# Antibody Fv designs against an Actinomycetota MoaD/ThiS family protein

Target, whose residues carry no prefix: MKVKLRNPDRLLEISGPRTVTALLNQLEVVSEGVLVIRDATLLTRDERLGPDDEIEIRPVLSGGSHPAGDGR

Starting Fv, with heavy (H:) and light (L:) chains each numbered sequentially: VH: EVQLVESGGGLVQPGGSLRLSCAASGFSVSSYAMHWVRQAPGKGLEWVAGIKISRGLRYYADSVKGRFTISADTSKNTAYLQMNSLRAEDTAVYYCARADFWKSHAFDYWGQGTLVTVSS VL: DIQMTQSPSSLSASVGDRVTITCRASQFVDSDYLAWYQQKPGKAPKLLIYGASNLESGVPSRFSGSGSGTDFTLTISSLQPEDFATYYCQQTKPYLPTFGQGTKVEIK

All structures and changes in binding on this page are computed, not measured.

## 1. Mutant L:D30Y

L:D30, in CDR-L1, forms salt bridges with target R6 and R58. The binder carrying L:D30Y is predicted to underperform the starting design, which remains the working design.

The tyrosine lies against R58 and R72, and H:S54 loses its contact with D52. The edit both removes a negative charge and adds a large ring, and this mutant alone cannot say which matters.

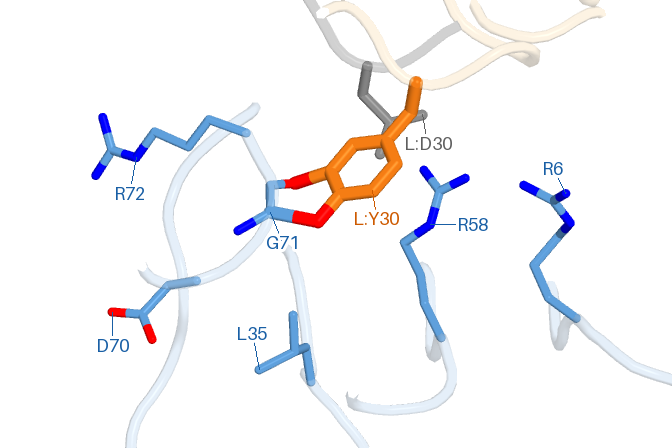
L:D30Y near target R6, R58 and R72, with the old side chain in gray, the new one in orange and target residues in blue. Throughout, dashed lines are the polar contacts of just the one model drawn; the text goes by what most predictions agree on, which may be fewer bonds.

## 2. Mutant L:D30N

The same aspartate, paired with R6 and R58, becomes asparagine, which is similar in shape but uncharged. Set against the working design, the L:D30N variant is predicted to be a roughly equivalent binder, and it is not kept.

The asparagine touches R72 and makes no salt bridges, while L:D32 stops packing against R6. The charge at L:30 therefore seems dispensable, which makes bulk the likelier problem with tyrosine.

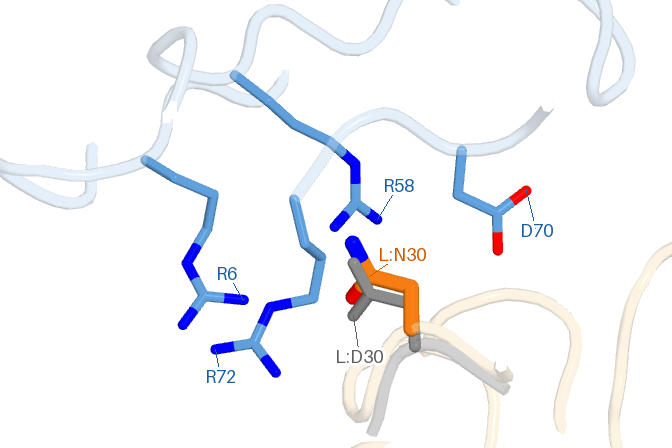
L:D30N with target R6, R58, D70 and R72.

## 3. Mutant H:W102F

H:W102, in CDR-H3, rests on the target's strand residues K2, V3 and L11. In predicted binding, H:W102F is an improvement, and it becomes the working design.

The phenylalanine keeps K2 and L11 and contacts L12 in place of V3. Elsewhere, the salt bridge from H:R55 to D53 and the contact between L:P94 and D39 disappear. A smaller aromatic ring may sit more comfortably on the nonpolar surface offered by L11 and the hydrocarbon stem of K2.

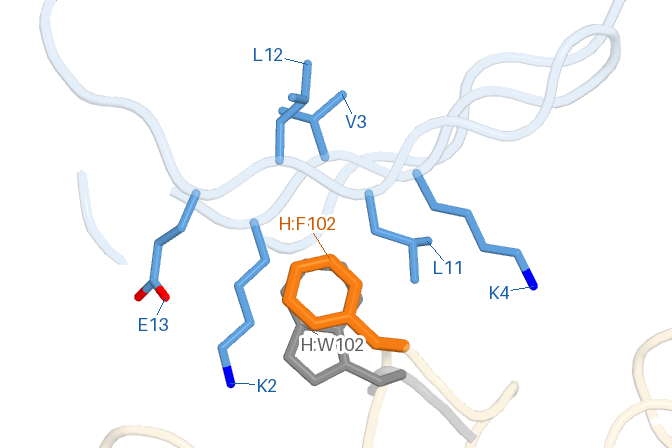
H:W102F with target K2, V3, L11 and L12.

## 4. Mutant L:Y95M

In the working design, L:Y95 of CDR-L3 only grazes A40 and D70. Predicted affinity comes out flat for L:Y95M, so the tyrosine stays.

The methionine makes no lasting contact with the target. Losing an aromatic ring and its hydroxyl at no apparent cost suggests that this position lies at the fringe of the interface.

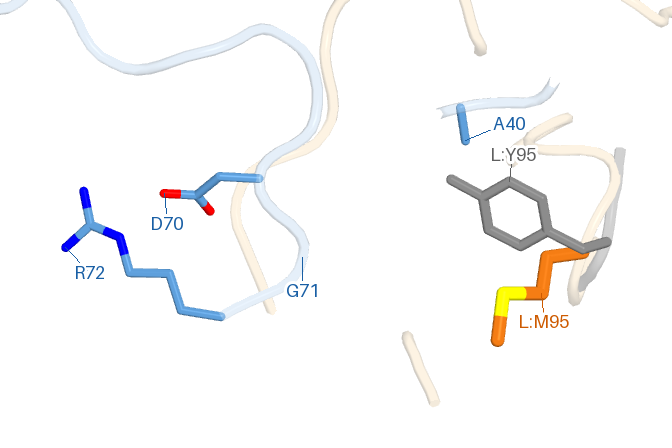
L:Y95M with target A40 and D70.

## 5. Mutant L:K93S

L:K93, also in CDR-L3, forms a salt bridge with D70 near the target's C-terminus. With the working design as the baseline, L:K93S leaves predicted affinity about where it was, and it is not carried forward.

The short serine has no stable partner on the target. The lost ion pair is probably worth little, as is common when water competes for the charges or one partner lies on a mobile chain end.

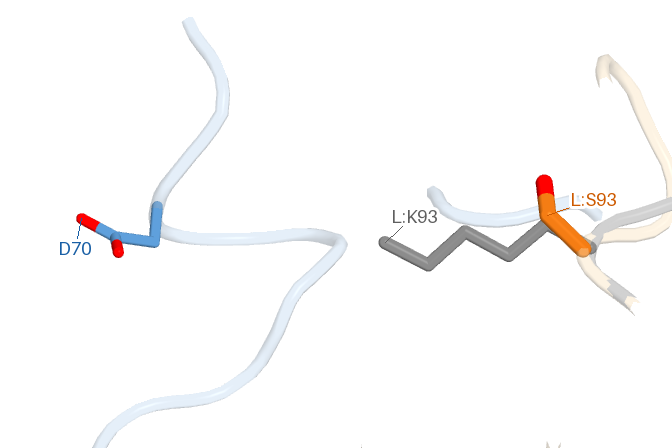
L:K93S with target D70.

## 6. Mutant H:L57W

H:L57, in CDR-H2, sits against the target's loop residue D39. The binder carrying H:L57W is predicted to bind less well than the working design, so leucine is retained.

The tryptophan still contacts D39 and finds no additional partner. H:R55 regains its salt bridge with D53, while L:D30 loses the one with R6. These changes do not clearly explain the drop, though the large indole may shift the binder without burying useful surface.

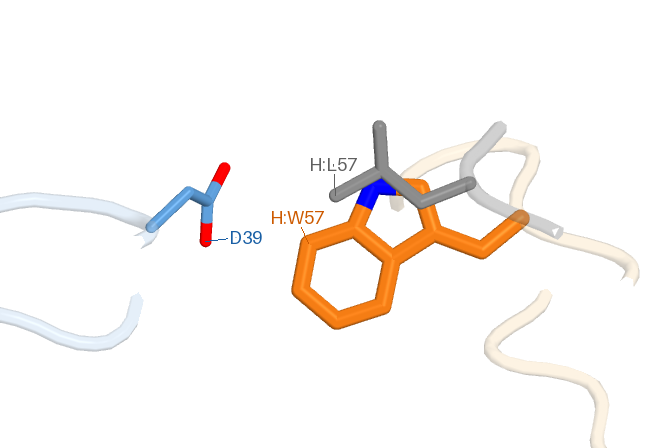
H:L57W with target D39.

## 7. Mutant L:F28P

L:F28, in CDR-L1, makes only glancing contact with D70. The L:F28P variant is modelled as binding about as well as the working design, and it is set aside.

The proline has no consistent contact with the target. Replacing an aromatic ring with a residue that constrains the backbone is a substantial change, so the neutral result suggests that little depends on this position.

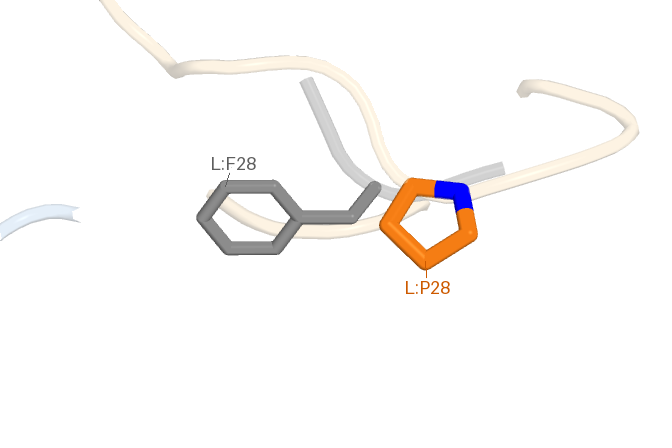
L:F28P, with no target residue near enough to be drawn.

## 8. Mutant L:D30Y

Tyrosine is tried at L:30 again, now with H:F102 in place and with the aspartate still bridging to R6 and R58. L:D30Y amounts to a predicted setback, and the working design is unchanged.

The ring lies against R58, and L:Y95 picks up a hydrogen bond to the backbone of D39. Tyrosine has now fared poorly in both backgrounds, whereas asparagine was tolerated. The position seems to need a compact side chain more than a charge.

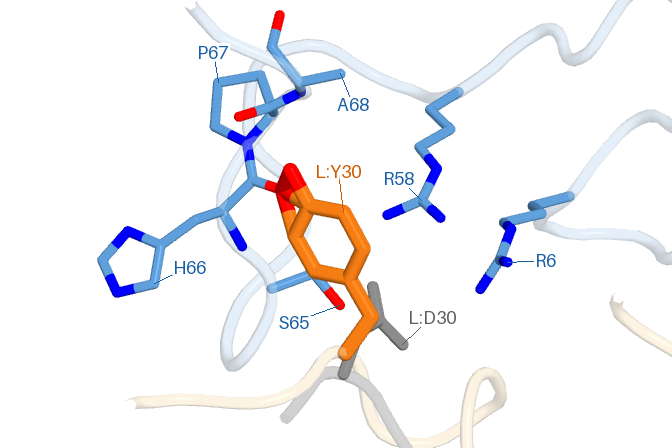
L:D30Y with target R6, R58 and the stretch from S65 to A68.

## 9. Mutant H:S104G

H:S104, in CDR-H3, hydrogen-bonds to the target's strand residue K4. Predicted affinity goes up with H:S104G, and the edit joins H:W102F in the working design.

The glycine makes no persistent target contact, but new hydrogen bonds appear in other loops: H:S31 binds D52, and H:K52 binds the backbone of the same target residue. Removing the side chain may give CDR-H3 room or flexibility that lets the heavy chain settle more closely. A hydrogen bond can be worth giving up if the surrounding loops fit better without it.

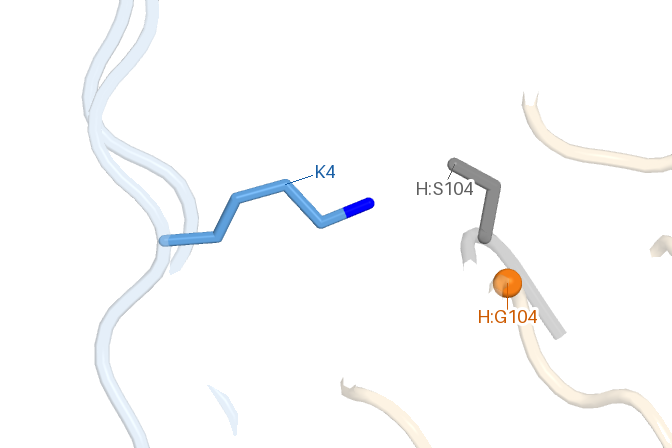
H:S104G with target K4.

## 10. Mutant L:Y95M

Methionine is tried again at L:95, where the tyrosine now has no regular contact with the target. Relative to the working design, L:Y95M holds predicted affinity at baseline, and it is not adopted.

The methionine does not engage the target either. This agrees with mutant 4 and supports the view that neither side chain contributes much here.

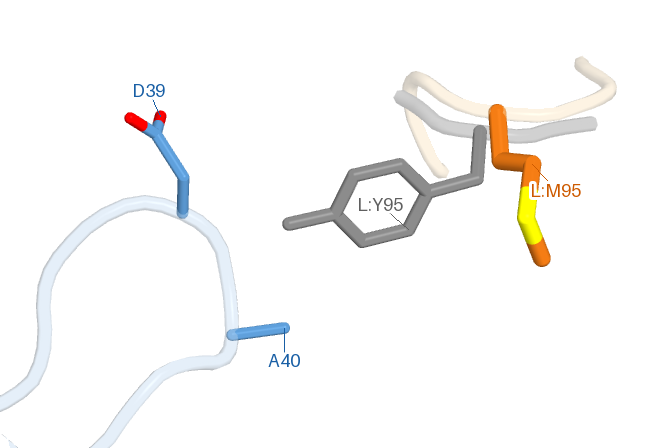
L:Y95M with target D39 and A40.

## 11. Mutant H:S54G

H:S54, in CDR-H2, lightly brushes the target's D52. With H:S54G, the binder is predicted to fall short of the working design, so the serine stays.

The glycine brushes D52 too, but the surrounding contacts change. H:S31 and H:K52 lose their hydrogen bonds to D52, and H:K52 leaves E54 for a salt bridge with D39. L:D32 also comes close to the like-charged E56. The serine probably helps hold the shape of CDR-H2, so a residue with little direct contact can still matter through its neighbours.

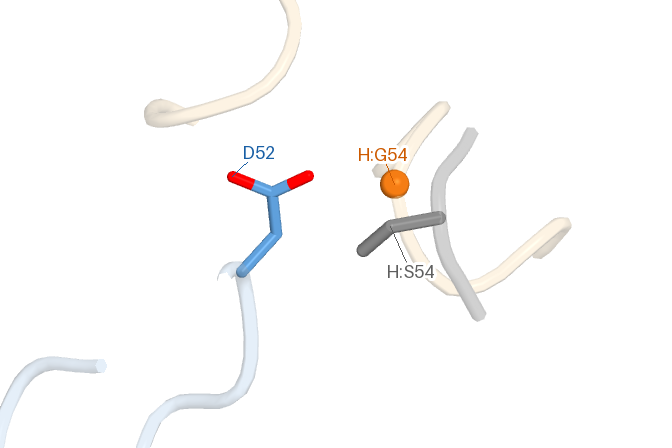
H:S54G with target D52.

## 12. Mutant H:F102P

H:F102 lies against K2 and L11 in the working design. The H:F102P variant is predicted to be a far weaker binder, and it is discarded.

The proline keeps only L11. H:S31 loses its backbone hydrogen bond with K2, the hydrogen bonds from H:S31 and H:K52 to D52 break, and L:D32 approaches the negative charge of E56. Proline covers less surface than phenylalanine and restricts the backbone, and either effect could unseat CDR-H3 and the loops beside it.

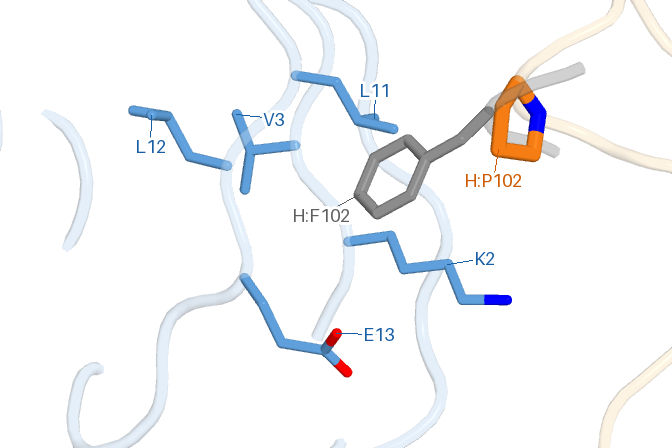
H:F102P with target K2, L11 and E13.

## 13. Mutant H:A33F

H:A33, in CDR-H1, has no sustained contact with the target. H:A33F comes out as a gain in predicted binding and is added to the working design.

The new ring makes light contact with D39 and E54, and H:K52 loses its salt bridge with E54. These contacts alone do not account for the gain. The phenylalanine may fill spare space at the interface or brace the neighbouring loops.

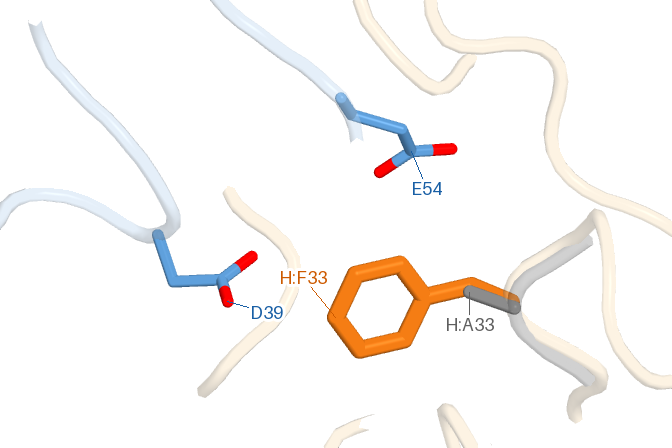
H:A33F with target D39 and E54.

## 14. Mutant H:F102I

H:F102 now contacts E13 as well as K2 and L11. Predicted affinity is sharply down for H:F102I, and phenylalanine is retained.

The mutant cannot be placed on the target with confidence, so its contacts are unknown and any explanation is tentative. Isoleucine is nonpolar, but it is shorter and branches near the backbone. Hydrophobicity alone seems insufficient at a position where a flat ring can lie across the strands.

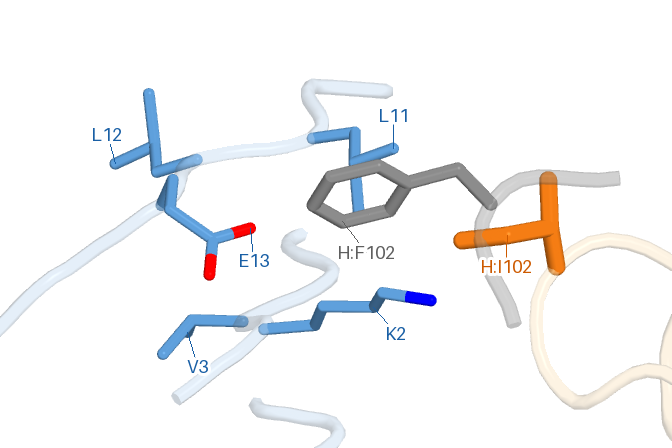
H:F102I with target K2, L11 and E13.

## 15. Mutant H:F102W

This edit restores the original tryptophan in place of the phenylalanine resting on K2, L11 and E13. Against the working design, H:F102W greatly lowers predicted affinity, and it is not kept.

Again there is no reliable model of the complex from which to read contacts. Tryptophan did fit in the starting design, so it is not excluded in every setting. The fit reached with H:G104 and H:F33 may leave less room for the larger ring, although the two edits' effects on it are not separated.

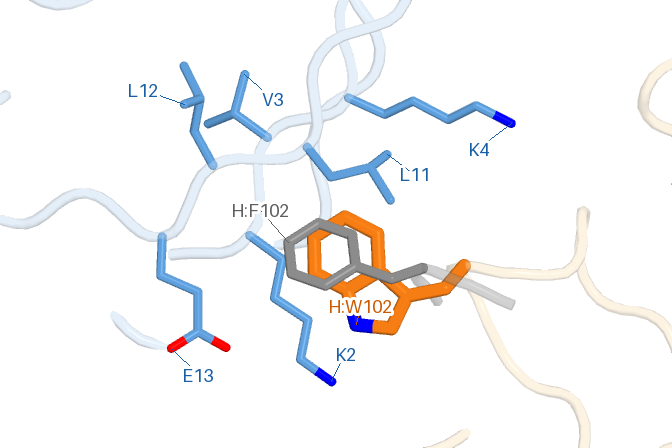
H:F102W with target K2, V3, L11 and E13.

## 16. Mutant H:Y32G

H:Y32, in CDR-H1, packs against the target's K2. The binder carrying H:Y32G is predicted to perform far below the working design, so the tyrosine stays.

The glycine holds no contact with the target. H:S30 and H:S31 lose their hydrogen bonds to D52, and H:S31 loses its backbone bond with K2. New salt bridges from H:K52 to E54 and from L:D32 to K4, along with L:D32 packing on R6, do not compensate. The ring probably both covers K2 and steadies CDR-H1 so that the serines line up with their partners.

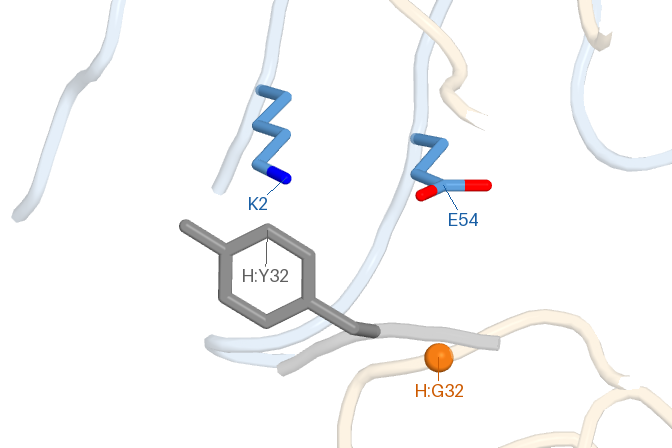
H:Y32G with target K2 and E54.

## 17. Mutant H:R55K

H:R55, in CDR-H2, forms a salt bridge with D39 and lies against R38 despite their shared positive charge. Set against the working design, the H:R55K variant is expected to bind far more weakly, and arginine is retained.

The lysine instead contacts D52 and pairs with D53. H:S30 and H:S31 lose D52, and H:Y32 loses K2. In the light chain, L:D30 pairs with R58 and L:Y33 hydrogen-bonds to E56, but L:D32 also nears that acid. Charge is conserved, so shape is the likely difference: arginine's flat guanidinium can stack against another arginine while binding a carboxylate, which lysine's amine cannot do in the same way.

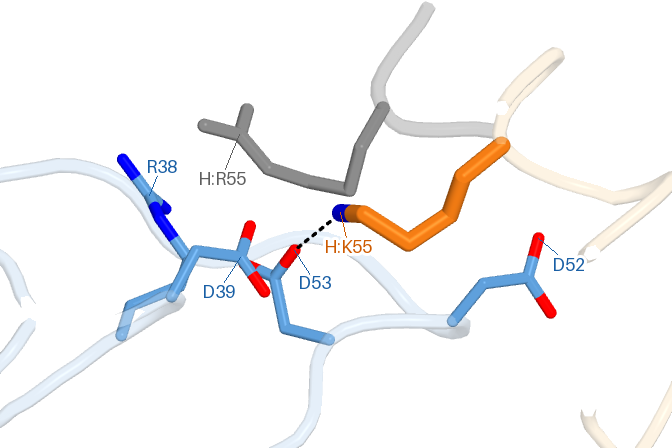
H:R55K with target R38, D39, D52 and D53.

## The final design

The best design overall is mutant 13, which carries H:W102F, H:S104G and H:A33F. It is predicted to bind far better than the starting design, and its interface is modelled with moderate confidence.

Final sequence: VH: EVQLVESGGGLVQPGGSLRLSCAASGFSVSSYFMHWVRQAPGKGLEWVAGIKISRGLRYYADSVKGRFTISADTSKNTAYLQMNSLRAEDTAVYYCARADFFKGHAFDYWGQGTLVTVSS VL: DIQMTQSPSSLSASVGDRVTITCRASQFVDSDYLAWYQQKPGKAPKLLIYGASNLESGVPSRFSGSGSGTDFTLTISSLQPEDFATYYCQQTKPYLPTFGQGTKVEIK

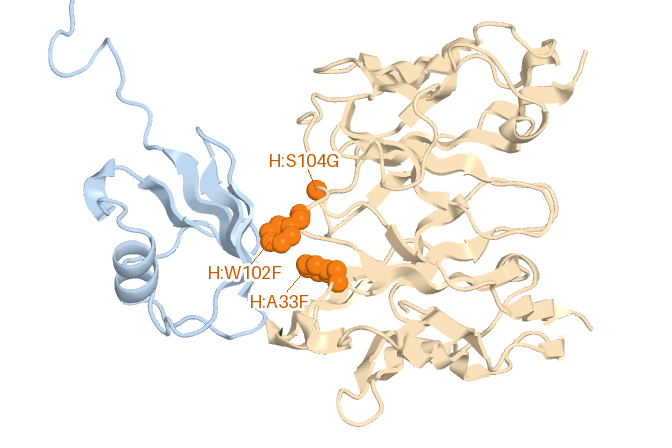
The whole final complex, with the target in pale blue, the binder in pale orange and the side chains that differ from the start as orange spheres.

## What the predictions favor

The predictions favor an interface carried by the heavy chain, with aromatic rings on the target's strands. H:F102 covers K2, L11 and E13, and phenylalanine does better there than tryptophan, isoleucine or proline. H:Y32 also covers K2 and should keep its side chain. H:F101 lies across K2, K4, E54 and I55, though no mutant tests it. Glycine is preferred to serine at H:104, and phenylalanine to alanine at H:33.

The target's acidic loops suit well-placed polar groups. H:S30, H:S31 and H:K52 hydrogen-bond to D52, and several weaker mutants lose bonds from this network. Around R38 and D39, the models favor arginine at H:55 and leucine at H:57, with serine nearby at H:54. Lysine, tryptophan and glycine, respectively, are the substitutions to avoid there.

The light chain supplies a salt bridge from L:D32 to R6 and otherwise looks more forgiving, tolerating the edits tried at L:28, L:93 and L:95. At L:30, the predictions favor a compact side chain, charged or not, over a bulky tyrosine.